# Nanobody design against a Frankiaceae IPT/TIG domain-containing protein

The target was an IPT/TIG domain-containing protein from Frankiaceae, or possibly one domain of it.

Target sequence: MRGLSRTKALVLTAATGASLAMVPAAAASAGTTNNPLTVAGTVRCVLGTPVSLKITGGGESHGGVVGPGGQFSIFFGNPQLPSTAKAEVRCDVGQTRTYPSTTFNMVRPAVGQTLVVNLNVA

Starting nanobody: EVQLLESGGGEVQPGGSLRLSCAASGFTFSFFIMHWYRQAPGKQREWVSTIDILGDTYYAESVKGRFTISRDNAKNTLYLQMSSLRAEDTAVYYCARLDFGVTITLVWGQGTLVTVKP

The predicted pose of the binder on its target:
Amino acid sequence: MRGLSRTKALVLTAATGASLAMVPAAAASAGTTNNPLTVAGTVRCVLGTPVSLKITGGGESHGGVVGPGGQFSIFFGNPQLPSTAKAEVRCDVGQTRTYPSTTFNMVRPAVGQTLVVNLNVA
Amino acid sequence: EVQLLESGGGEVQPGGSLRLSCAASGFTFSFFIMHWYRQAPGKQREWVSTIDILGDTYYAESVKGRFTISRDNAKNTLYLQMSSLRAEDTAVYYCARLDFGVTITLVWGQGTLVTVKP
Repeated sequence: MRGLSRTKALVLTAATGASLAMVPAAAASAGTTNNPLTVAGTVRCVLGTPVSLKITGGGESHGGVVGPGGQFSIFFGNPQLPSTAKAEVRCDVGQTRTYPSTTFNMVRPAVGQTLVVNLNVA
Repeated sequence: EVQLLESGGGEVQPGGSLRLSCAASGFTFSFFIMHWYRQAPGKQREWVSTIDILGDTYYAESVKGRFTISRDNAKNTLYLQMSSLRAEDTAVYYCARLDFGVTITLVWGQGTLVTVKP
């Protein structure tokens, strides 16, 4: 919800009307704004070195830097899932920059709030 | 040798305030999204708040408007300012980041106890 500084547009949405009777105590995932997702894992460029990436999916778009071993993590405040997500990766090959992309299925993991994805881009 | 050390917990009255700190070492703090989690007696550990590498902040609905997460990258320290504390906020509070080992999991410290007297 505090991602408004990352978006240039106000989100003018009516409260989502999907509130049904609560299922037993683990049902907090249904229709709530408290459903964050971290997408994390490794990214590799077929050619070059991954420097940064941007993941767009679930109605949100966020960037991040790539760390040692291709490690990345991107936090989504309240993504609409499931969604096909697109990862655009900056790959540096010497002085040349490329921005290959790939897609993946962004879904709620069965446990926790971290979806593990390993990306290879060409 | 990632180390996360939470401090600042204690006993407070309802409506009181506390500031929690998490001293981080053994990694480049500014490269990581940082989280606060908490675990009340007999309950599962639950997400409280997140701050990303750009400083954008996110809160569980139960603490929104009462808690403020922040970071000081120069001091490798994560903070949680808690205000308007309630009995249901009684828990052990943990700071956390992802661990990129054989499997990707959360790593956290030993926690700091916050007790809000009824």

The site lay on the target's strands around A40, V65, S73, F75 and V116, and on adjoining loops. Numbering runs sequentially along each chain and follows no antibody scheme. Every structure and every verdict on binding came from computation, with nothing measured.

Each step altered the parent, meaning the best design up to that point. All replacements were in the nanobody.

## Step 1: Y58F/L98F

Y58 in CDR2 lay against target F75 and G77, and L98 in CDR3 against target T114. Turning both into phenylalanine was predicted to impair binding. No reliable pose emerged, and this step alone could not separate the two effects.

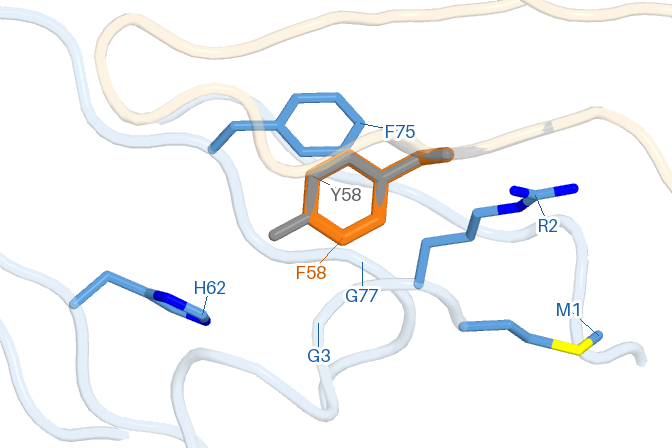
Y58F is overlaid on the parent's pose near target H62, F75 and G77, with the old side chain gray, the new one orange and target residues blue. Only one of the repeated predictions is pictured each time, with dashes for its possible hydrogen bonds; the text counts only contacts that most of the models share.

## Step 2: I104L

Leucine replaced I104, which rested on target A40, G41 and V116 from CDR3. The variant was expected to be a weaker binder and could not be placed with confidence. Since the two residues are isomers, the position of the branch probably mattered.

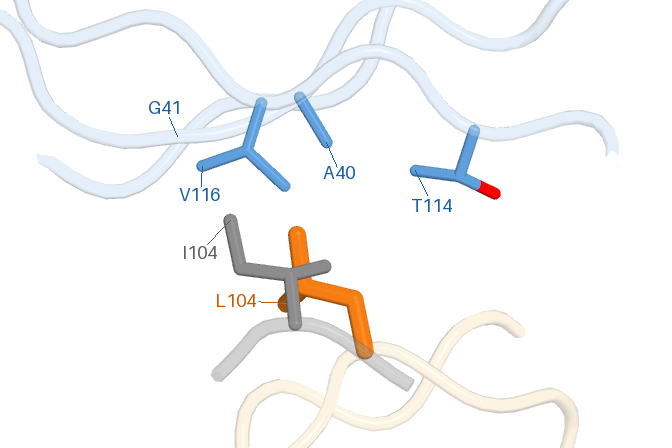
I104L is shown with target A40, G41 and V116.

## Step 3: D56Y

D56 in CDR2, which only grazed target R2, became tyrosine. Predicted binding was about unchanged, and the parent was retained. The pose moved and the tyrosine found no lasting partner, suggesting that this position contributed little.

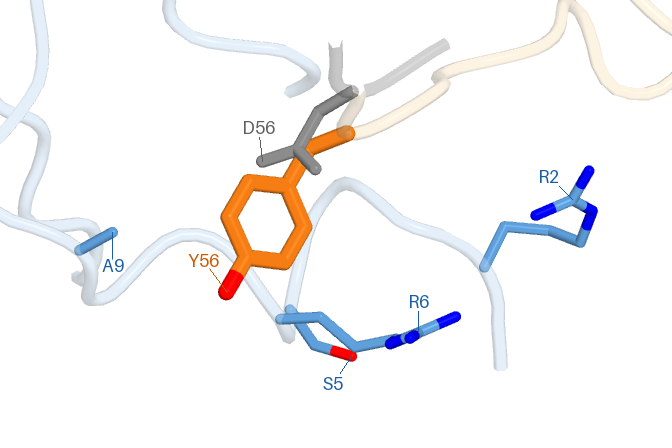
D56Y appears with target R2, S5 and R6.

## Step 4: T50W

T50 in CDR2 sat against target F75. Tryptophan here was predicted to impair binding, and the pose became uncertain. Nanobody H35, W47 and Y58 already gathered around the same ring, so there may have been no room for an indole.

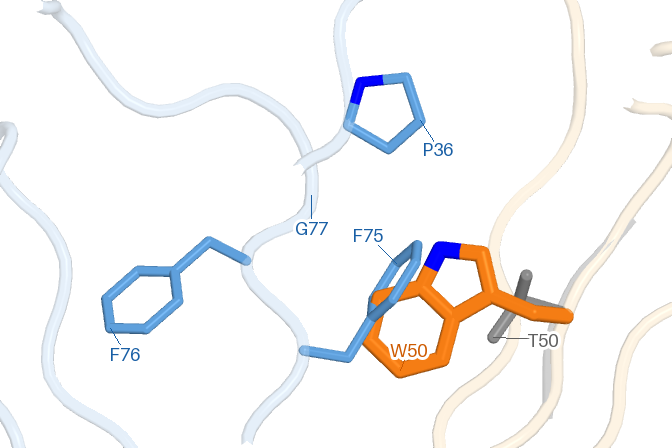
T50W is overlaid on the parent's pose near target P36 and F75.

## Step 5: T57I

Isoleucine replaced T57, a CDR2 residue touching target R2. A weaker binder was expected. There was no dependable pose to explain why, though a wholly nonpolar side chain might suit a neighbouring arginine less well.

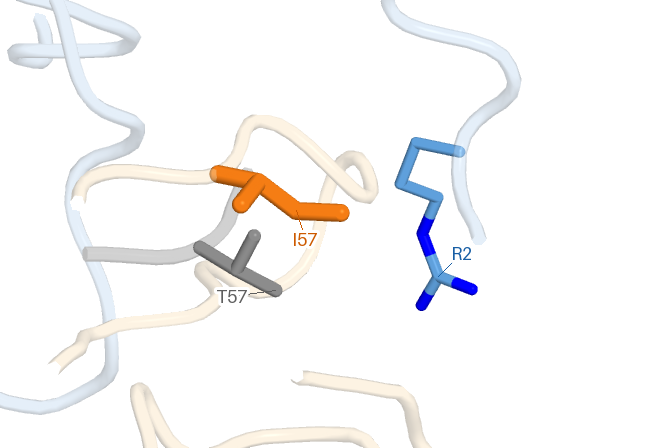
T57I is shown with target R2.

## Step 6: Y58F

This replacement removed only the hydroxyl from Y58, beside target F75 and G77. It was predicted to improve binding and was carried forward. In a shifted pose, the ring lay against target H62 and F75, an aromatic patch that may have favored the less polar ring. The result also implicated L98F in the loss at step 1.

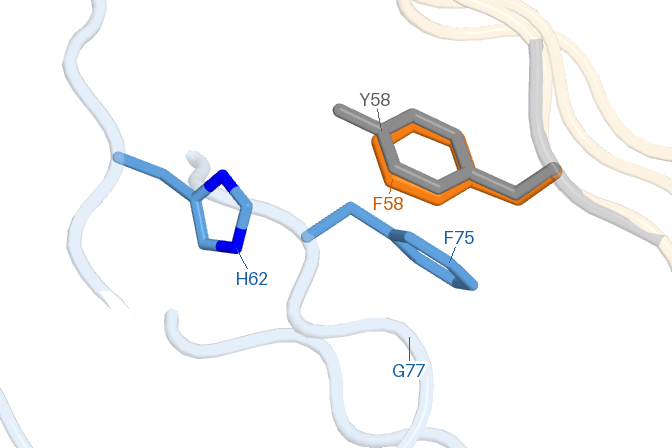
Y58F is shown with target H62, F75 and G77, with the earlier nanobody overlaid on the new pose.

## Step 7: I33P

I33 in CDR1, now contacting target S73 and I74, became proline. This was predicted to impair binding severely, and no trustworthy pose was found. Proline offers less reach and restricts the backbone, either of which could have unsettled the loop in this parent.

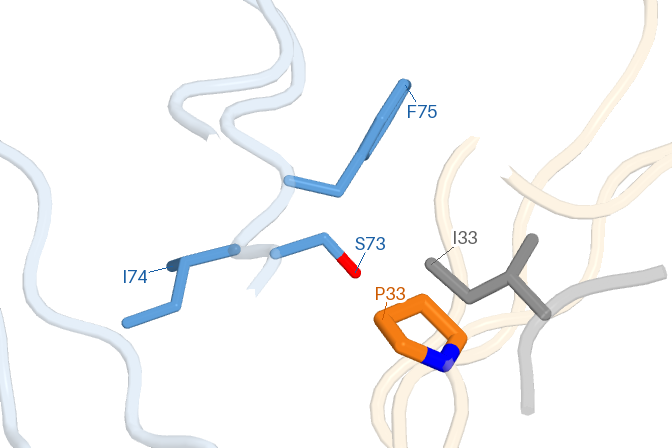
I33P appears with target S73, I74 and F75.

## Step 8: F58L

Leucine took the place of F58, the ring against target H62 and F75. The outcome was a design expected to bind much more weakly, with no settled pose. Hydrophobicity alone apparently could not substitute for a flat aromatic face.

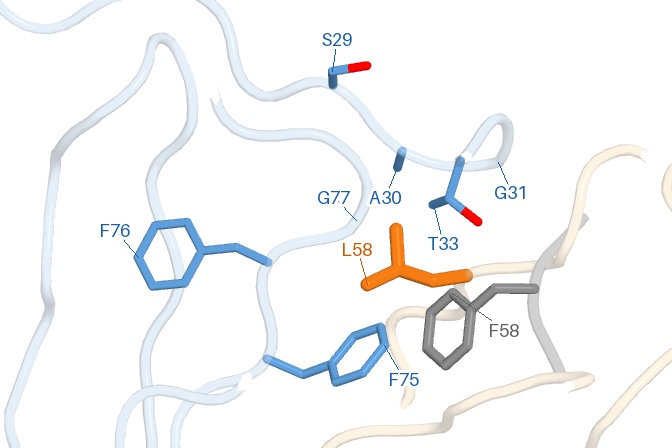
F58L is shown with target T33, F75 and G77.

## Step 9: L54I

L54 in CDR2 had no persistent target contact. Exchanging it for isoleucine was predicted to impair binding. The pose shifted and I54 brushed target R6, which did little to explain the loss.

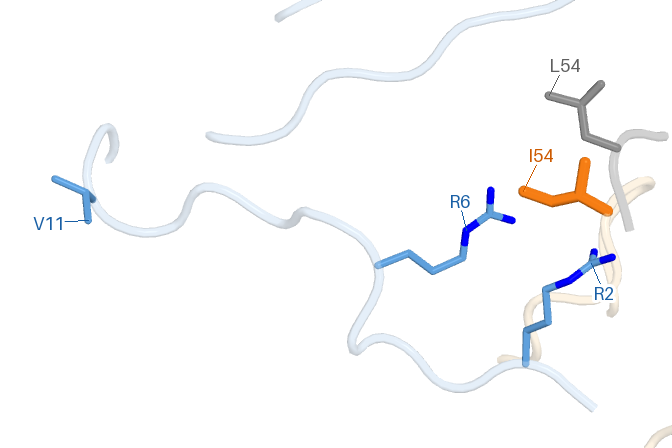
L54I appears with target R2, R6 and V11.

## Step 10: I104V

I104, resting on target A40 and V116, was shortened to valine. The variant was expected to be a far weaker binder. Its placement was uncertain, but together with I104L it suggested that both length and branching counted here.

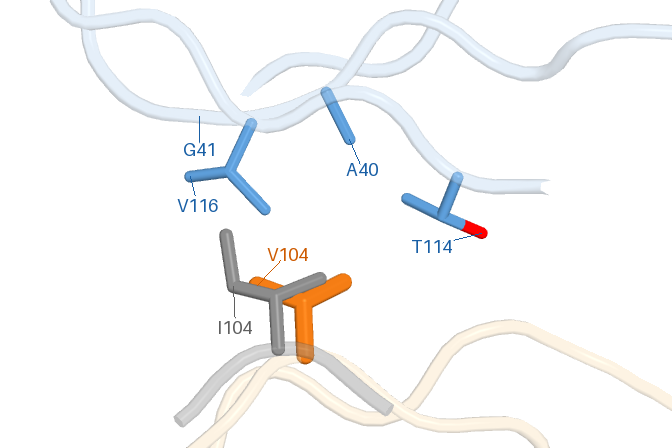
I104V is shown with target A40, G41 and V116.

## Step 11: I33P/V102A

Proline again replaced I33 beside target S73 and I74, while CDR3's V102, which had no steady partner, became alanine. The pair was predicted to impair binding greatly and gave no reliable pose. Trimming V102 evidently did not offset the proline.

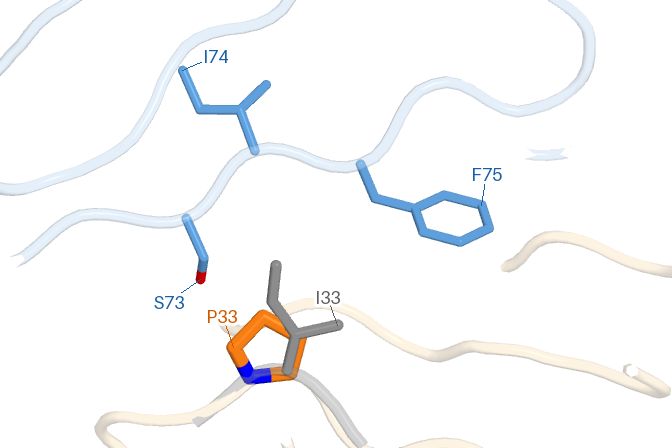
I33P is overlaid on the parent's pose near target S73, I74 and F75.

## Step 12: F31N/T50P

F31 in CDR1, without a stable contact, became asparagine, and T50, against target F75, became proline. A much weaker binder was expected, and the pose was unresolved. Proline may have disrupted the strand leading into the CDR2 loop, but neither replacement was tested alone.

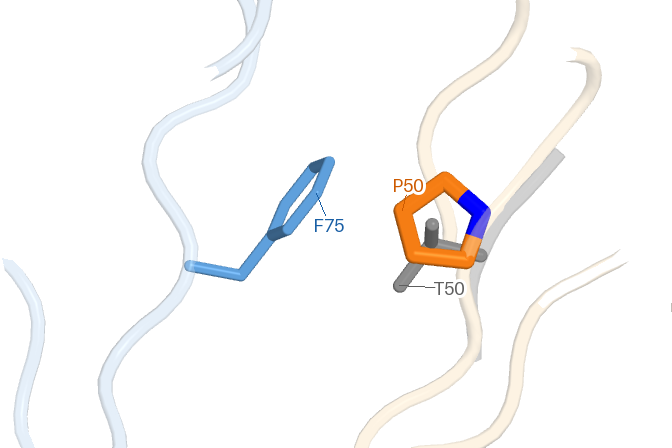
T50P is overlaid on the parent's pose beside target F75.

## Step 13: I33P/I53T

I33, on target S73 and I74, became proline, while CDR2's I53, on target V65, became threonine. Together they were predicted to improve binding greatly, and the variant became the parent.

P33 still touched target S73, while T53 stayed against target V65 and added a hydrogen bond to its backbone. As the pose shifted, nanobody F31, L54 and F100 gained contact with target G67, G63 and G41, respectively. A hydrogen bond from nanobody Y37 to target Q113 was lost.

Given proline's earlier results, T53 plausibly anchored a pose that could accommodate it. I53T was never tried alone, so whether P33 helped or was merely tolerated remained open.

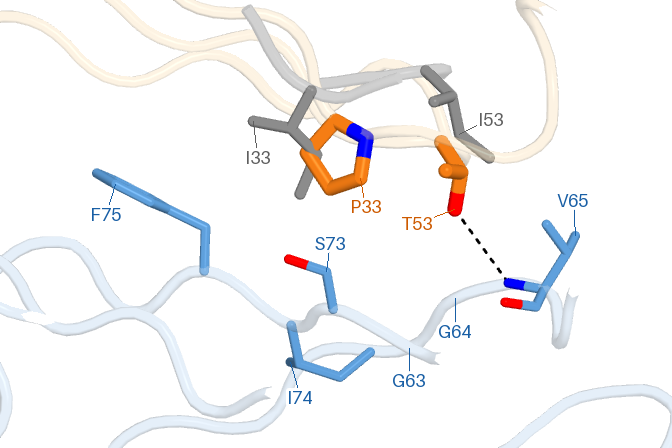
I33P/I53T is shown with target G64, V65, S73 and I74.

## Step 14: T53V

Valine put a methyl in place of the hydroxyl of T53, the residue bonded to the backbone of target V65. This was predicted to impair binding sharply. In a shifted pose, V53 touched target G64 and V65 but made no hydrogen bond. Because the side chains are so alike in shape, that missing bond was the likely cause.

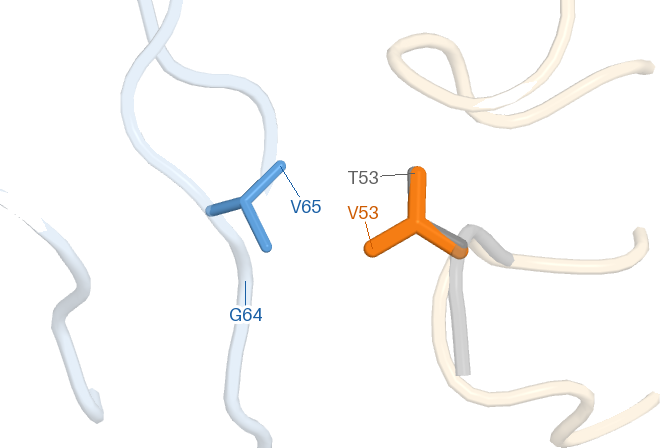
T53V is shown with target G64 and V65, with the parent overlaid on the variant's pose.

## Step 15: L98F

L98, by now only skimming target T38, A40, S73 and T114, became phenylalanine. The design was expected to be a far weaker binder and had no convincing pose. In keeping with step 1, the larger, rigid ring may have crowded a space that leucine fitted.

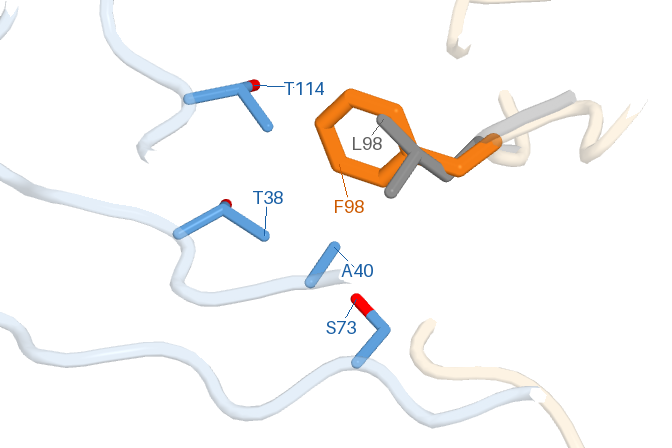
L98F is overlaid on the parent's pose near target T38, A40, S73 and T114.

## Step 16: F100K

Lysine replaced F100, the CDR3 ring covering target A40, G41, Q71 and F72. Binding was predicted to be badly impaired, and the nanobody could not be placed reliably. A flexible, charged chain probably lost the ring's broad contact and was costly to bury.

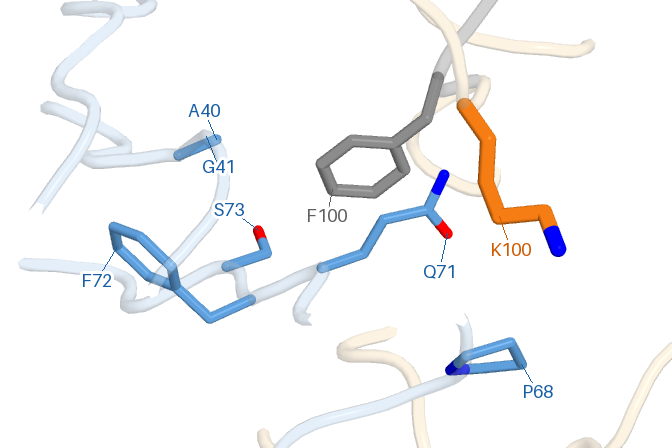
F100K is overlaid on the parent's pose near target A40, G41, Q71 and F72.

## Step 17: I104L

Leucine was tried again at I104, which contacted target A40 and V116 in this parent. A much weaker binder was expected. L104 retained only target V116, again suggesting that isoleucine's shape fitted better.

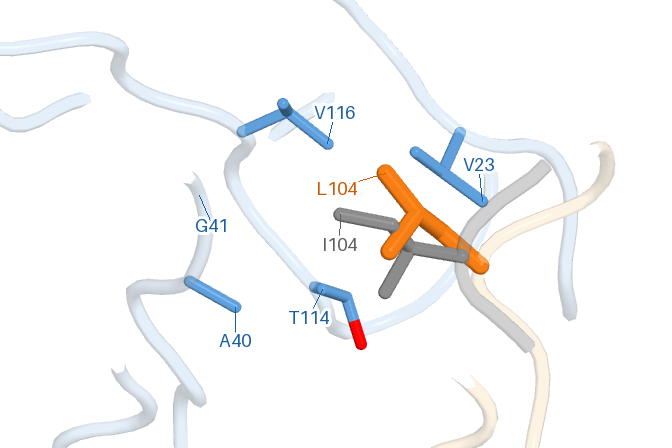
I104L appears with target A40, T114 and V116.

## Step 18: T53Q/L54Q

Glutamine replaced both T53, bonded to target V65, and L54, lying on target G63. The pair was predicted to impair binding heavily. The pose moved, Q53 bonded to the backbone of target S73 instead, and Q54 only grazed target G63 and G64. Long polar chains may have fitted this close approach poorly, though their separate effects were unknown.

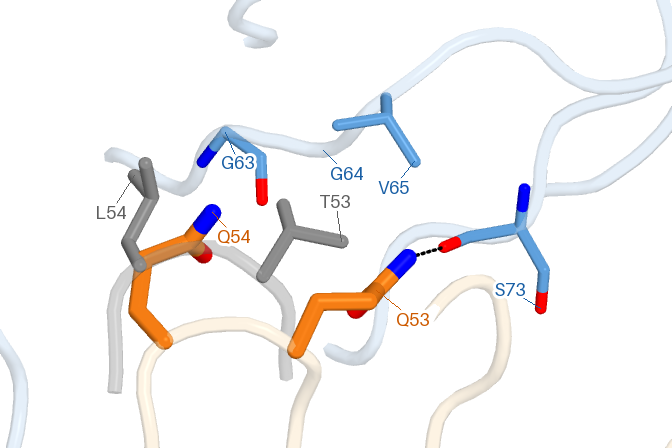
T53Q/L54Q is shown with target G63, G64, V65 and S73.

## Step 19: F32Y

F32 in CDR1, which had no consistent target contact, became tyrosine. The variant was expected to be a stronger binder and was kept. With a shift in pose, Y32 formed a hydrogen bond to target Q71. The added hydroxyl probably reached a polar partner while preserving the ring.

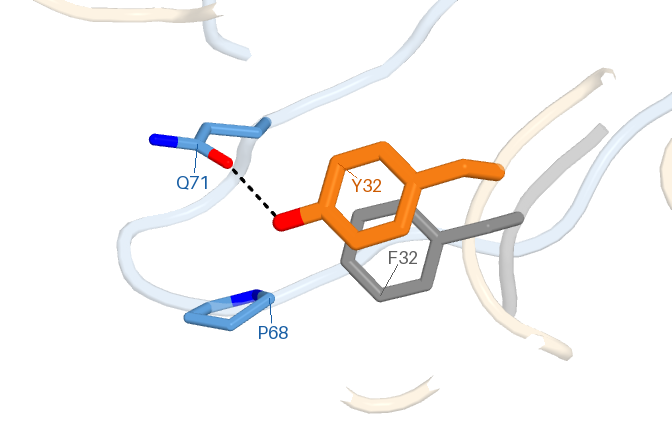
F32Y appears with target P68 and Q71.

## The resulting design: F32Y/I33P/I53T/Y58F

The best design overall carried these four replacements. It was expected to be a far stronger binder than the starting nanobody, and its interface was modelled with confidence.

Final sequence: EVQLLESGGGEVQPGGSLRLSCAASGFTFSFYPMHWYRQAPGKQREWVSTIDTLGDTFYAESVKGRFTISRDNAKNTLYLQMSSLRAEDTAVYYCARLDFGVTITLVWGQGTLVTVKP

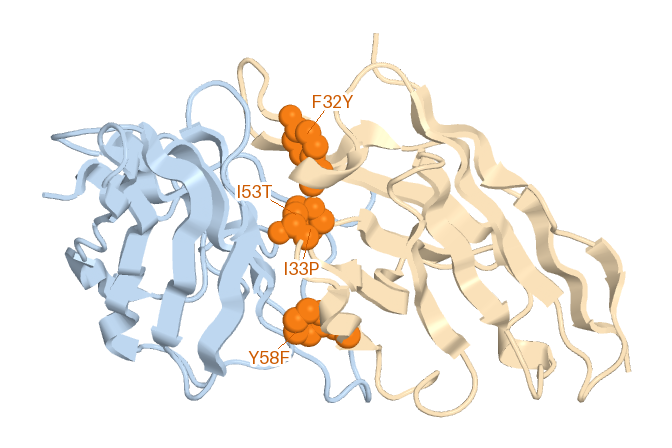
The whole final complex shows the target in pale blue and the nanobody in pale orange, with the side chains of F32Y/I33P/I53T/Y58F as orange spheres.

## What the target wanted from a binder

The predictions favored close packing at two patches. Target F75 was surrounded by nanobody H35, W47, T50 and F58, with phenylalanine preferred at 58 over tyrosine or leucine. In CDR3, aromatic F100 covered target A40, G41, Q71 and F72, while I104 met target V116. Isoleucine was preferred there, although its contact with target A40 did not persist in the final model and so may not explain why.

They also favored hydroxyls with specific partners: a short threonine at 53 for the backbone of target V65, and tyrosine at 32 for target Q71. Nearby, hydrophobic F31 and L54 lay over the target's glycine-rich stretch from G63 to P68, and framework E61 kept a backbone hydrogen bond to target N34.

The predictions argued against extra bulk at nanobody positions 50 and 98, lysine at 100, and even conservative replacements of T53 or I104. Proline at 33 was favored only alongside T53, so the two are best carried together.